# A minibinder against PTS mannose transporter subunit IIA

Target, PTS mannose transporter subunit IIA: MEGTEELTLEQMAFMMILHSGNARSTIQEAIQTYKNGSYEAFEAQLATAREQLKEAHQTHFGQIQKEANGEKTDMSLLLLHAEDHLMSTQTMLDLTASLIEMMEQKIVNPNQEG

Starting binder: SPLLKLAGMIKKAVNDPGVNAEQLYDILFTVDYLIAKFEGSGDTDEEDIEAYEMLLELKELILEKIEEFNN

Every structure and binding outcome described here was predicted from a model of the interface, and none was measured.

Mutant 1. The starting binder served as the first template, the best design so far against which a mutant was compared. The replacement F29L changed a helix 2 residue that lay against target L77, L78 and H81. If it were made, the prediction ran, binding would be about the same. L29 kept only H81, while binder Q23 gained contact with target G21 and binder D26 a hydrogen bond to target H81, perhaps in compensation. The template was unchanged.

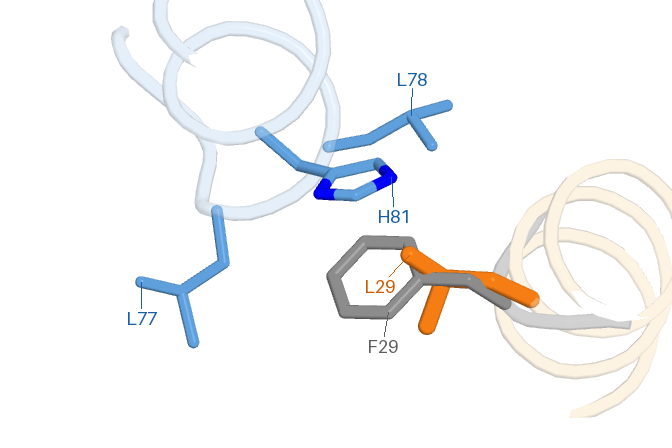
F29L with target L77, L78 and H81, the old side chain in gray, the new in orange and the target residues in blue. These views use one predicted model apiece and draw its polar contacts as dashes; the description keeps to bonds found in a majority of the models.

Mutant 2. T30V replaced a helix 2 threonine nestled against target F14 and L78. This variant was predicted to perform better than the template. V30 had the same partners, and exchanging a hydroxyl for a methyl probably suited their nonpolar surfaces without adding bulk. T30V was carried forward.

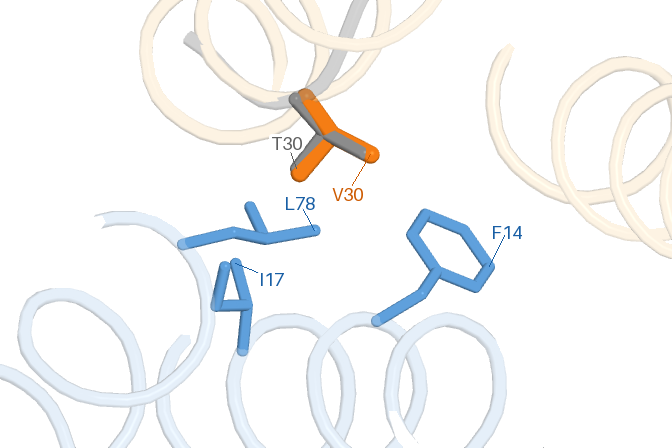
T30V with target F14, I17 and L78.

Mutant 3. Q23E put an acid in place of a helix 2 amide that hydrogen-bonded to target N22. With this replacement, predicted binding suffered. E23 only grazed target G21, N22 and S25, suggesting that glutamate, though similar in shape, could not reproduce the amide's hydrogen bonding. Q23 stayed.

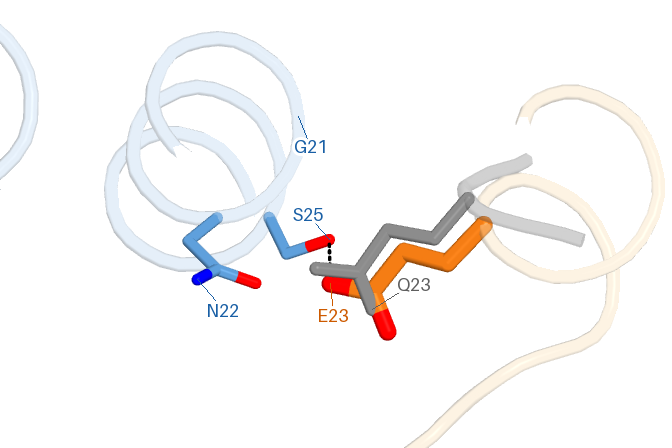
Q23E with target G21, N22 and S25.

Mutant 4. D32N in helix 2 and E60A in helix 3 neutralized acids that had no lasting contact with the target. When modelled, the pair neither helped nor hurt binding. The new residues likewise stayed clear of the target, and neither was retained.

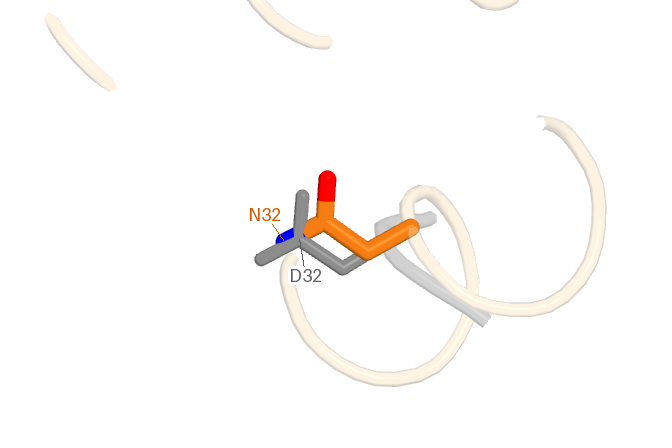
D32N, with no target residue near enough to be drawn.

Mutant 5. V19T, in a loop, was combined with M54R in helix 3; neither original residue touched the target consistently. What the pair did to predicted binding was strengthen it. T19 and R54 made no stable contact either, so the contacts did not explain the gain, and neither replacement could be credited alone. Both entered the template.

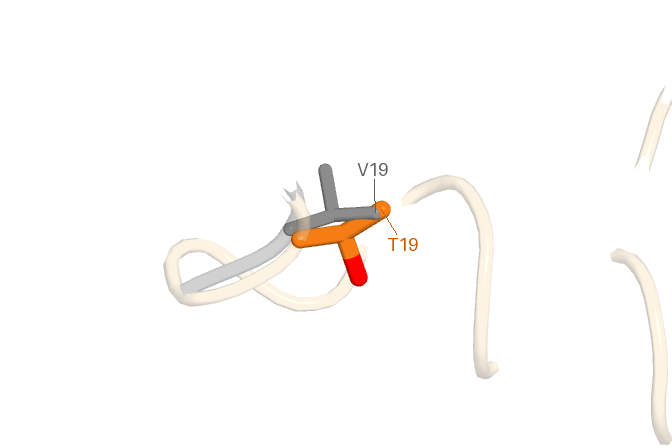
V19T, with no target residue near enough to be drawn.

Mutant 6. L34Y enlarged a helix 2 leucine that rested on target E10. It made for a far worse predicted binder. The mutant could not be placed reliably on the target, possibly because the rigid ring did not fit where leucine had. L34 stayed.

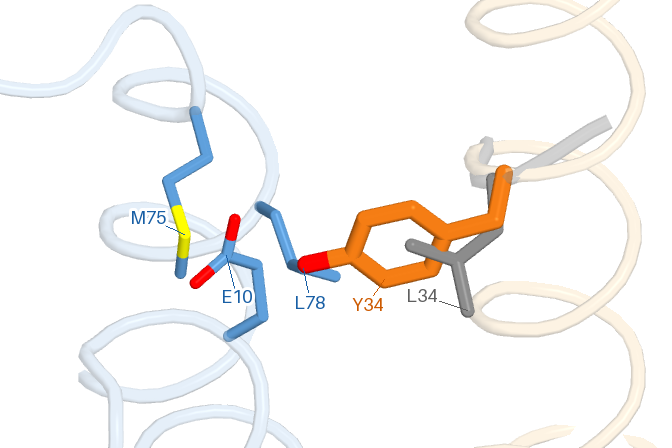
L34Y with target E10, M75 and L78.

Mutant 7. N20F replaced a loop residue hydrogen-bonded to target S25, and Y33H a helix 2 residue lying against target L78. If both were made, binding was expected to be severely compromised. F20 touched target S25 without the hydrogen bond, while H33 kept target L78 and hydrogen-bonded to target E10. Binder E22 also lost its salt bridge to target R24. The polar losses may have outweighed the new bond, and the pair was dropped.

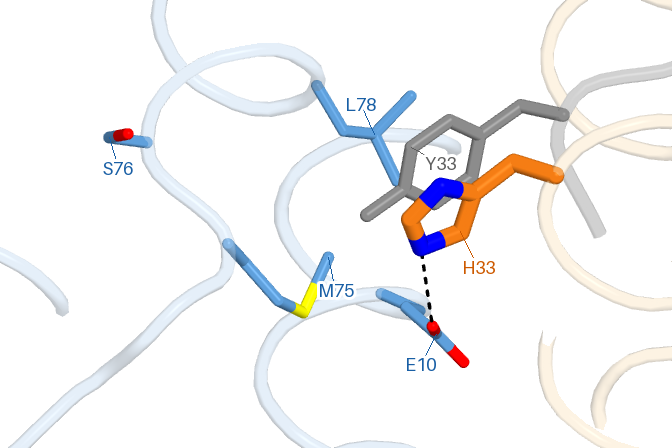
Y33H with target E10, M75, S76 and L78.

Mutant 8. A13V added bulk where helix 1 met target L18. The variant performed worse than the template in the prediction. V13 reached target F14 as well as L18, but binder Q23 lost target G21 and binder I27 lost target F14. The branched side chain may have wedged helix 2 away from the surface. A13 stayed.

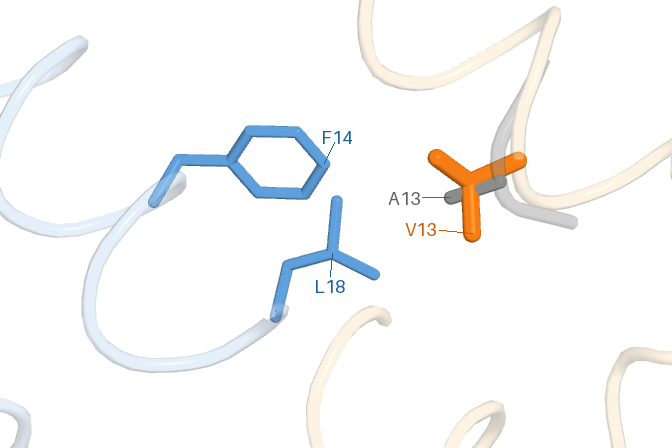
A13V with target F14 and L18.

Mutant 9. F29K put a charge in place of the helix 2 ring, which now lay against target L78 and H81. Here, computed binding suffered. K29 merely brushed target H81. Since leucine had been tolerated, the likely cause was the loss of nonpolar packing more than of aromatic character. F29 stayed.

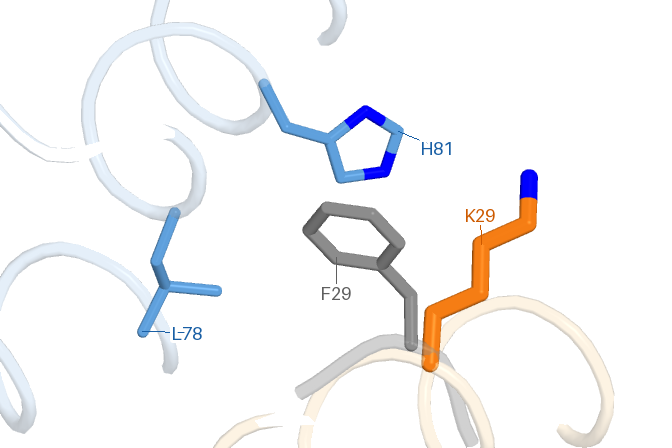
F29K with target L78 and H81.

Mutant 10. I10V shortened a helix 1 side chain that pressed on target F14. On evaluation, it hurt predicted binding. V10 still touched F14, so its partners offered no explanation, although the missing carbon may have loosened the fit. I10 stayed.

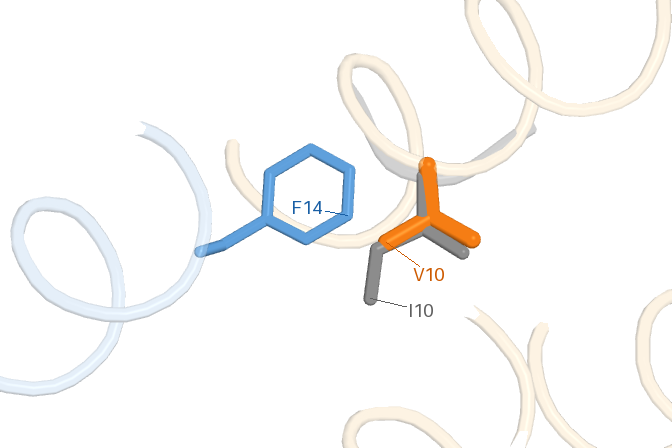
I10V with target F14.

Mutant 11. V30Y introduced a large ring where the helix 2 valine met target F14 and L78. Its predicted effect on binding was to weaken it greatly. No dependable bound arrangement emerged. A site that had accommodated threonine and preferred valine probably lacked room for tyrosine, and V30 stayed.

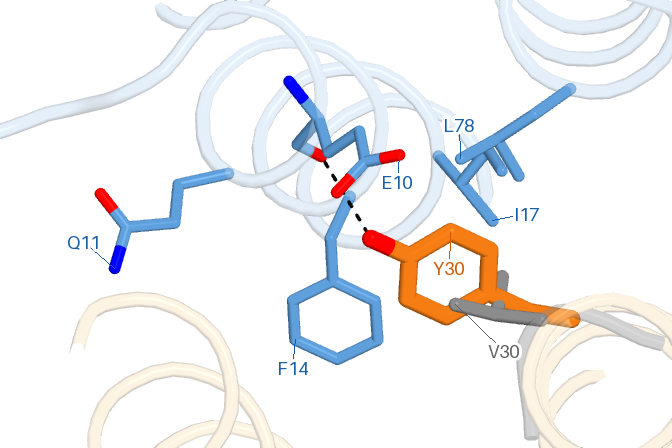
V30Y with target E10, Q11, F14, I17 and L78.

Mutant 12. D26L and Y33D were made together in helix 2. D26 had touched target I17 and hydrogen-bonded to target H85, while Y33 had leaned on target L78. The pair made for a much poorer binder in the model. No trustworthy complex was obtained. Leucine could not have kept the side-chain bond to H85, but the damage could not be assigned to either replacement alone. Both were dropped.

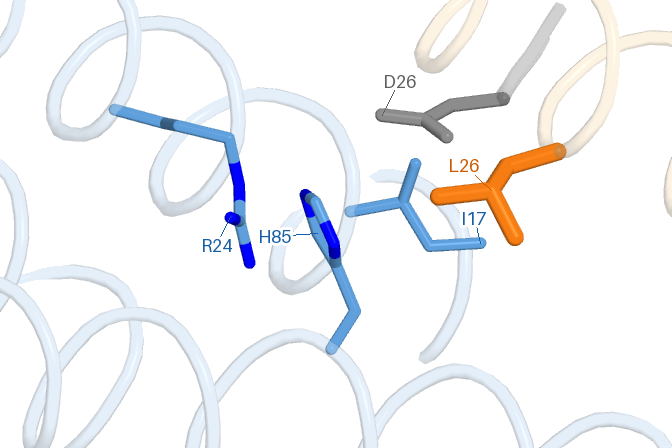
D26L with target I17, R24 and H85.

Mutant 13. L34A trimmed the helix 2 leucine that touched target E10. Were it made, binding would probably be badly compromised. A34 had no persistent target contact, although binder Y33 now reached target E10. Taken with L34Y, this suggested a need for a side chain of intermediate size. The template was unchanged.

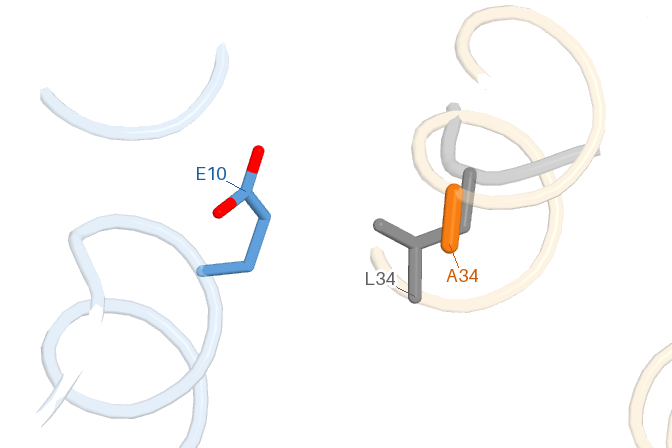
L34A with target E10.

Mutant 14. Y33E exchanged the helix 2 ring on target L78 for an acid. This variant was predicted to outperform the template. E33 only skimmed target M75 and L77, but binder L34 shifted from target E10 to M75, and binder K37 gained a salt bridge to target D74 and contact with M75. The benefit probably came through these neighbors. Aspartate here had been tried only alongside D26L, so the two acids could not be compared. Y33E was carried forward.

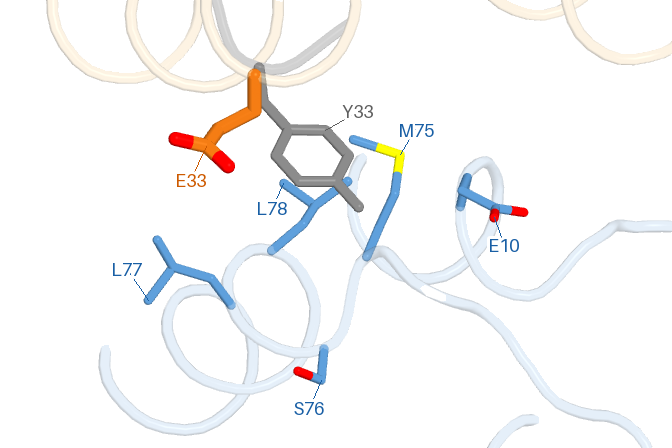
Y33E with target E10, M75, S76, L77 and L78.

Mutant 15. E22L replaced a helix 2 glutamate that formed a salt bridge with target R24 and a hydrogen bond with target Q28. In this case, modelled binding declined. L22 scarcely reached Q28, and its inability to make either polar interaction was the likely cause. E22 stayed.

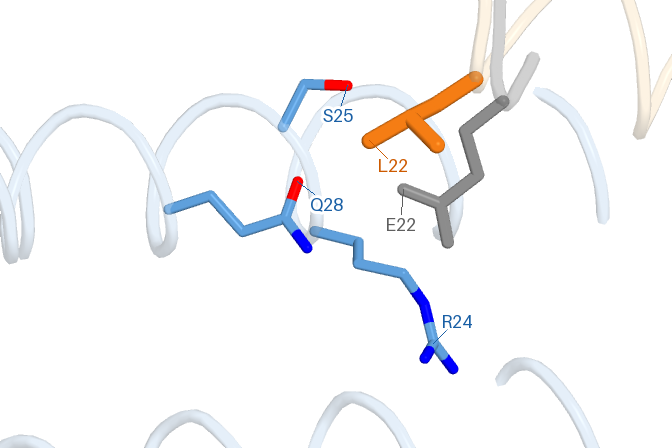
E22L with target R24, S25 and Q28.

Mutant 16. K37M changed the helix 2 lysine that paired with target E10 and D74 and lay against M75. When binding was computed, the replacement hurt it. M37 touched target E10 and M75 without salt bridges, and binder L34 moved from M75 back to E10. A long side chain apparently needed positive charge to make the most of this acidic patch. K37 stayed.

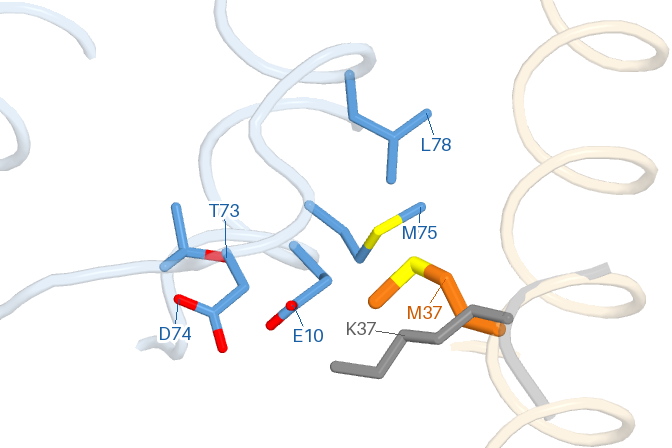
K37M with target E10, T73, D74, M75 and L78.

Mutant 17. Q23R and F29H were combined in helix 2, where Q23 touched target G21 and hydrogen-bonded to N22, and F29 rested on target H81. With this pair, predicted binding suffered heavily. Yet R23 hydrogen-bonded to target N22 and S25, H29 touched and hydrogen-bonded to target H81, and binder E33 gained target L78. The contacts did not account for the loss, though stripping water from the new polar groups may have been costly. Neither replacement was kept.

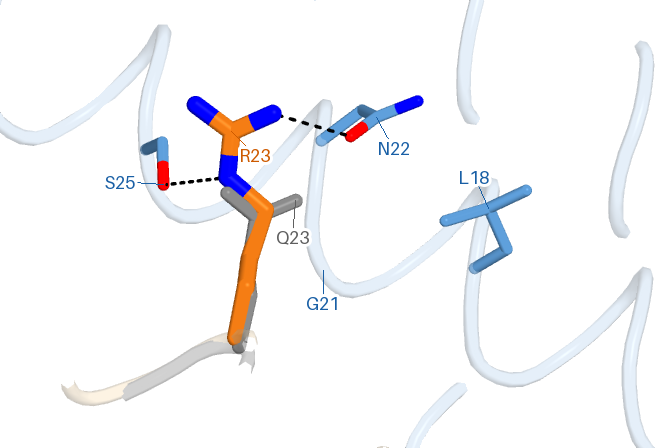
Q23R with target L18, G21, N22 and S25.

Mutant 18. E33F put a ring back in helix 2, where glutamate lightly touched target M75 and L77. It made for a far weaker predicted binder. F33 settled on target L78, binder L34 returned from target M75 to E10, and binder K37 lost target D74 and M75. This reversed the changes seen with Y33E, supporting the inference that a ring here kept the neighbors from better contacts. E33 stayed.

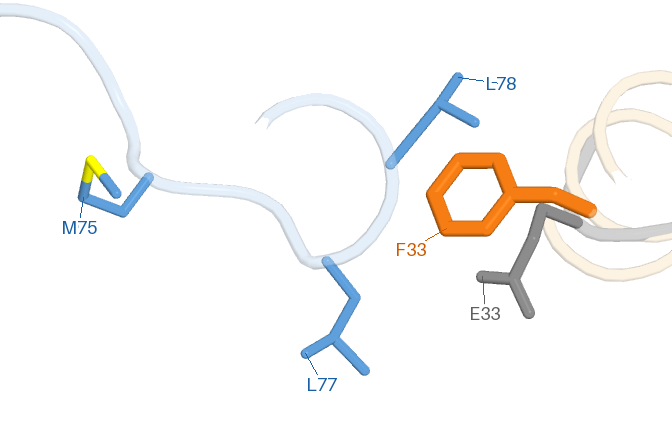
E33F with target M75, L77 and L78.

Mutant 19. E22V and F29Y altered the helix 2 residues that, respectively, bonded to target R24 and Q28 and lay against target H81. If both were made, binding was predicted to fall steeply. V22 had no lasting contact, while Y29 touched target L78 and H81. Binder Q23 lost target G21, and binder L34 lost target M75. The loss of E22 probably contributed, given E22L, but the share of F29Y was unknown. The pair was dropped.

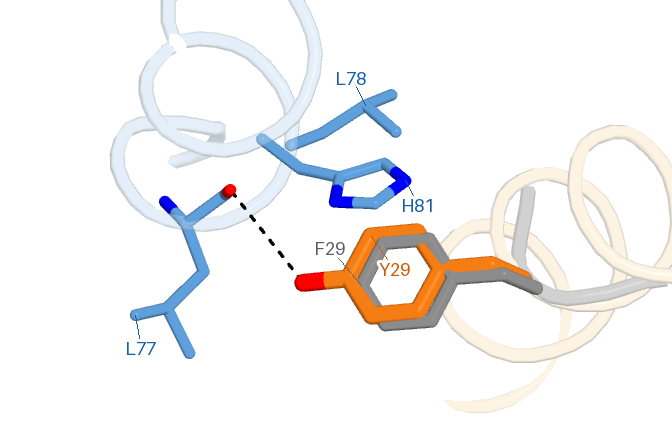
F29Y with target L77, L78 and H81.

The best design was mutant 14, which carried V19T, T30V, Y33E and M54R. It was predicted to bind far better than the starting binder, and its interface was modelled with confidence.

Final binder: SPLLKLAGMIKKAVNDPGTNAEQLYDILFVVDELIAKFEGSGDTDEEDIEAYERLLELKELILEKIEEFNN

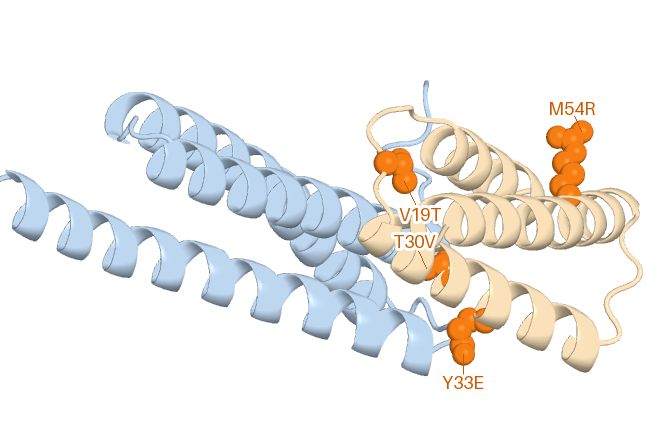
The final complex, with the target in pale blue, the binder in pale orange and the side chains that differ from the start as orange spheres.

The predictions favored a closely fitted nonpolar center. Binder L6, M9, I10, I27 and V30 gathered around target F14, with V30 also reaching target L78 and binder A13 meeting target L18. Size mattered: isoleucine was preferred at binder position 10, alanine at 13, valine at 30 and, beside target M75, leucine at 34. Position 29, against target H81, accepted phenylalanine or leucine.

Around this center, the predictions favored matched polar partners: an acid at binder position 22 for target R24 and Q28, glutamine at 23 for target N22, and lysine at 37 for target E10 and D74. Binder N20 and D26 hydrogen-bonded to target S25 and H85, respectively, though neither was replaced alone. Glutamate was favored at 33, apparently through its neighbors, and T19 with R54 was favored for reasons the contacts did not reveal.

The changes to avoid, on these predictions, were added bulk at binder positions 13, 30 and 34, shorter side chains at 10 and 34, loss of charge at 22 and 37, an acid at 23, lysine at 29 and an aromatic ring at 33.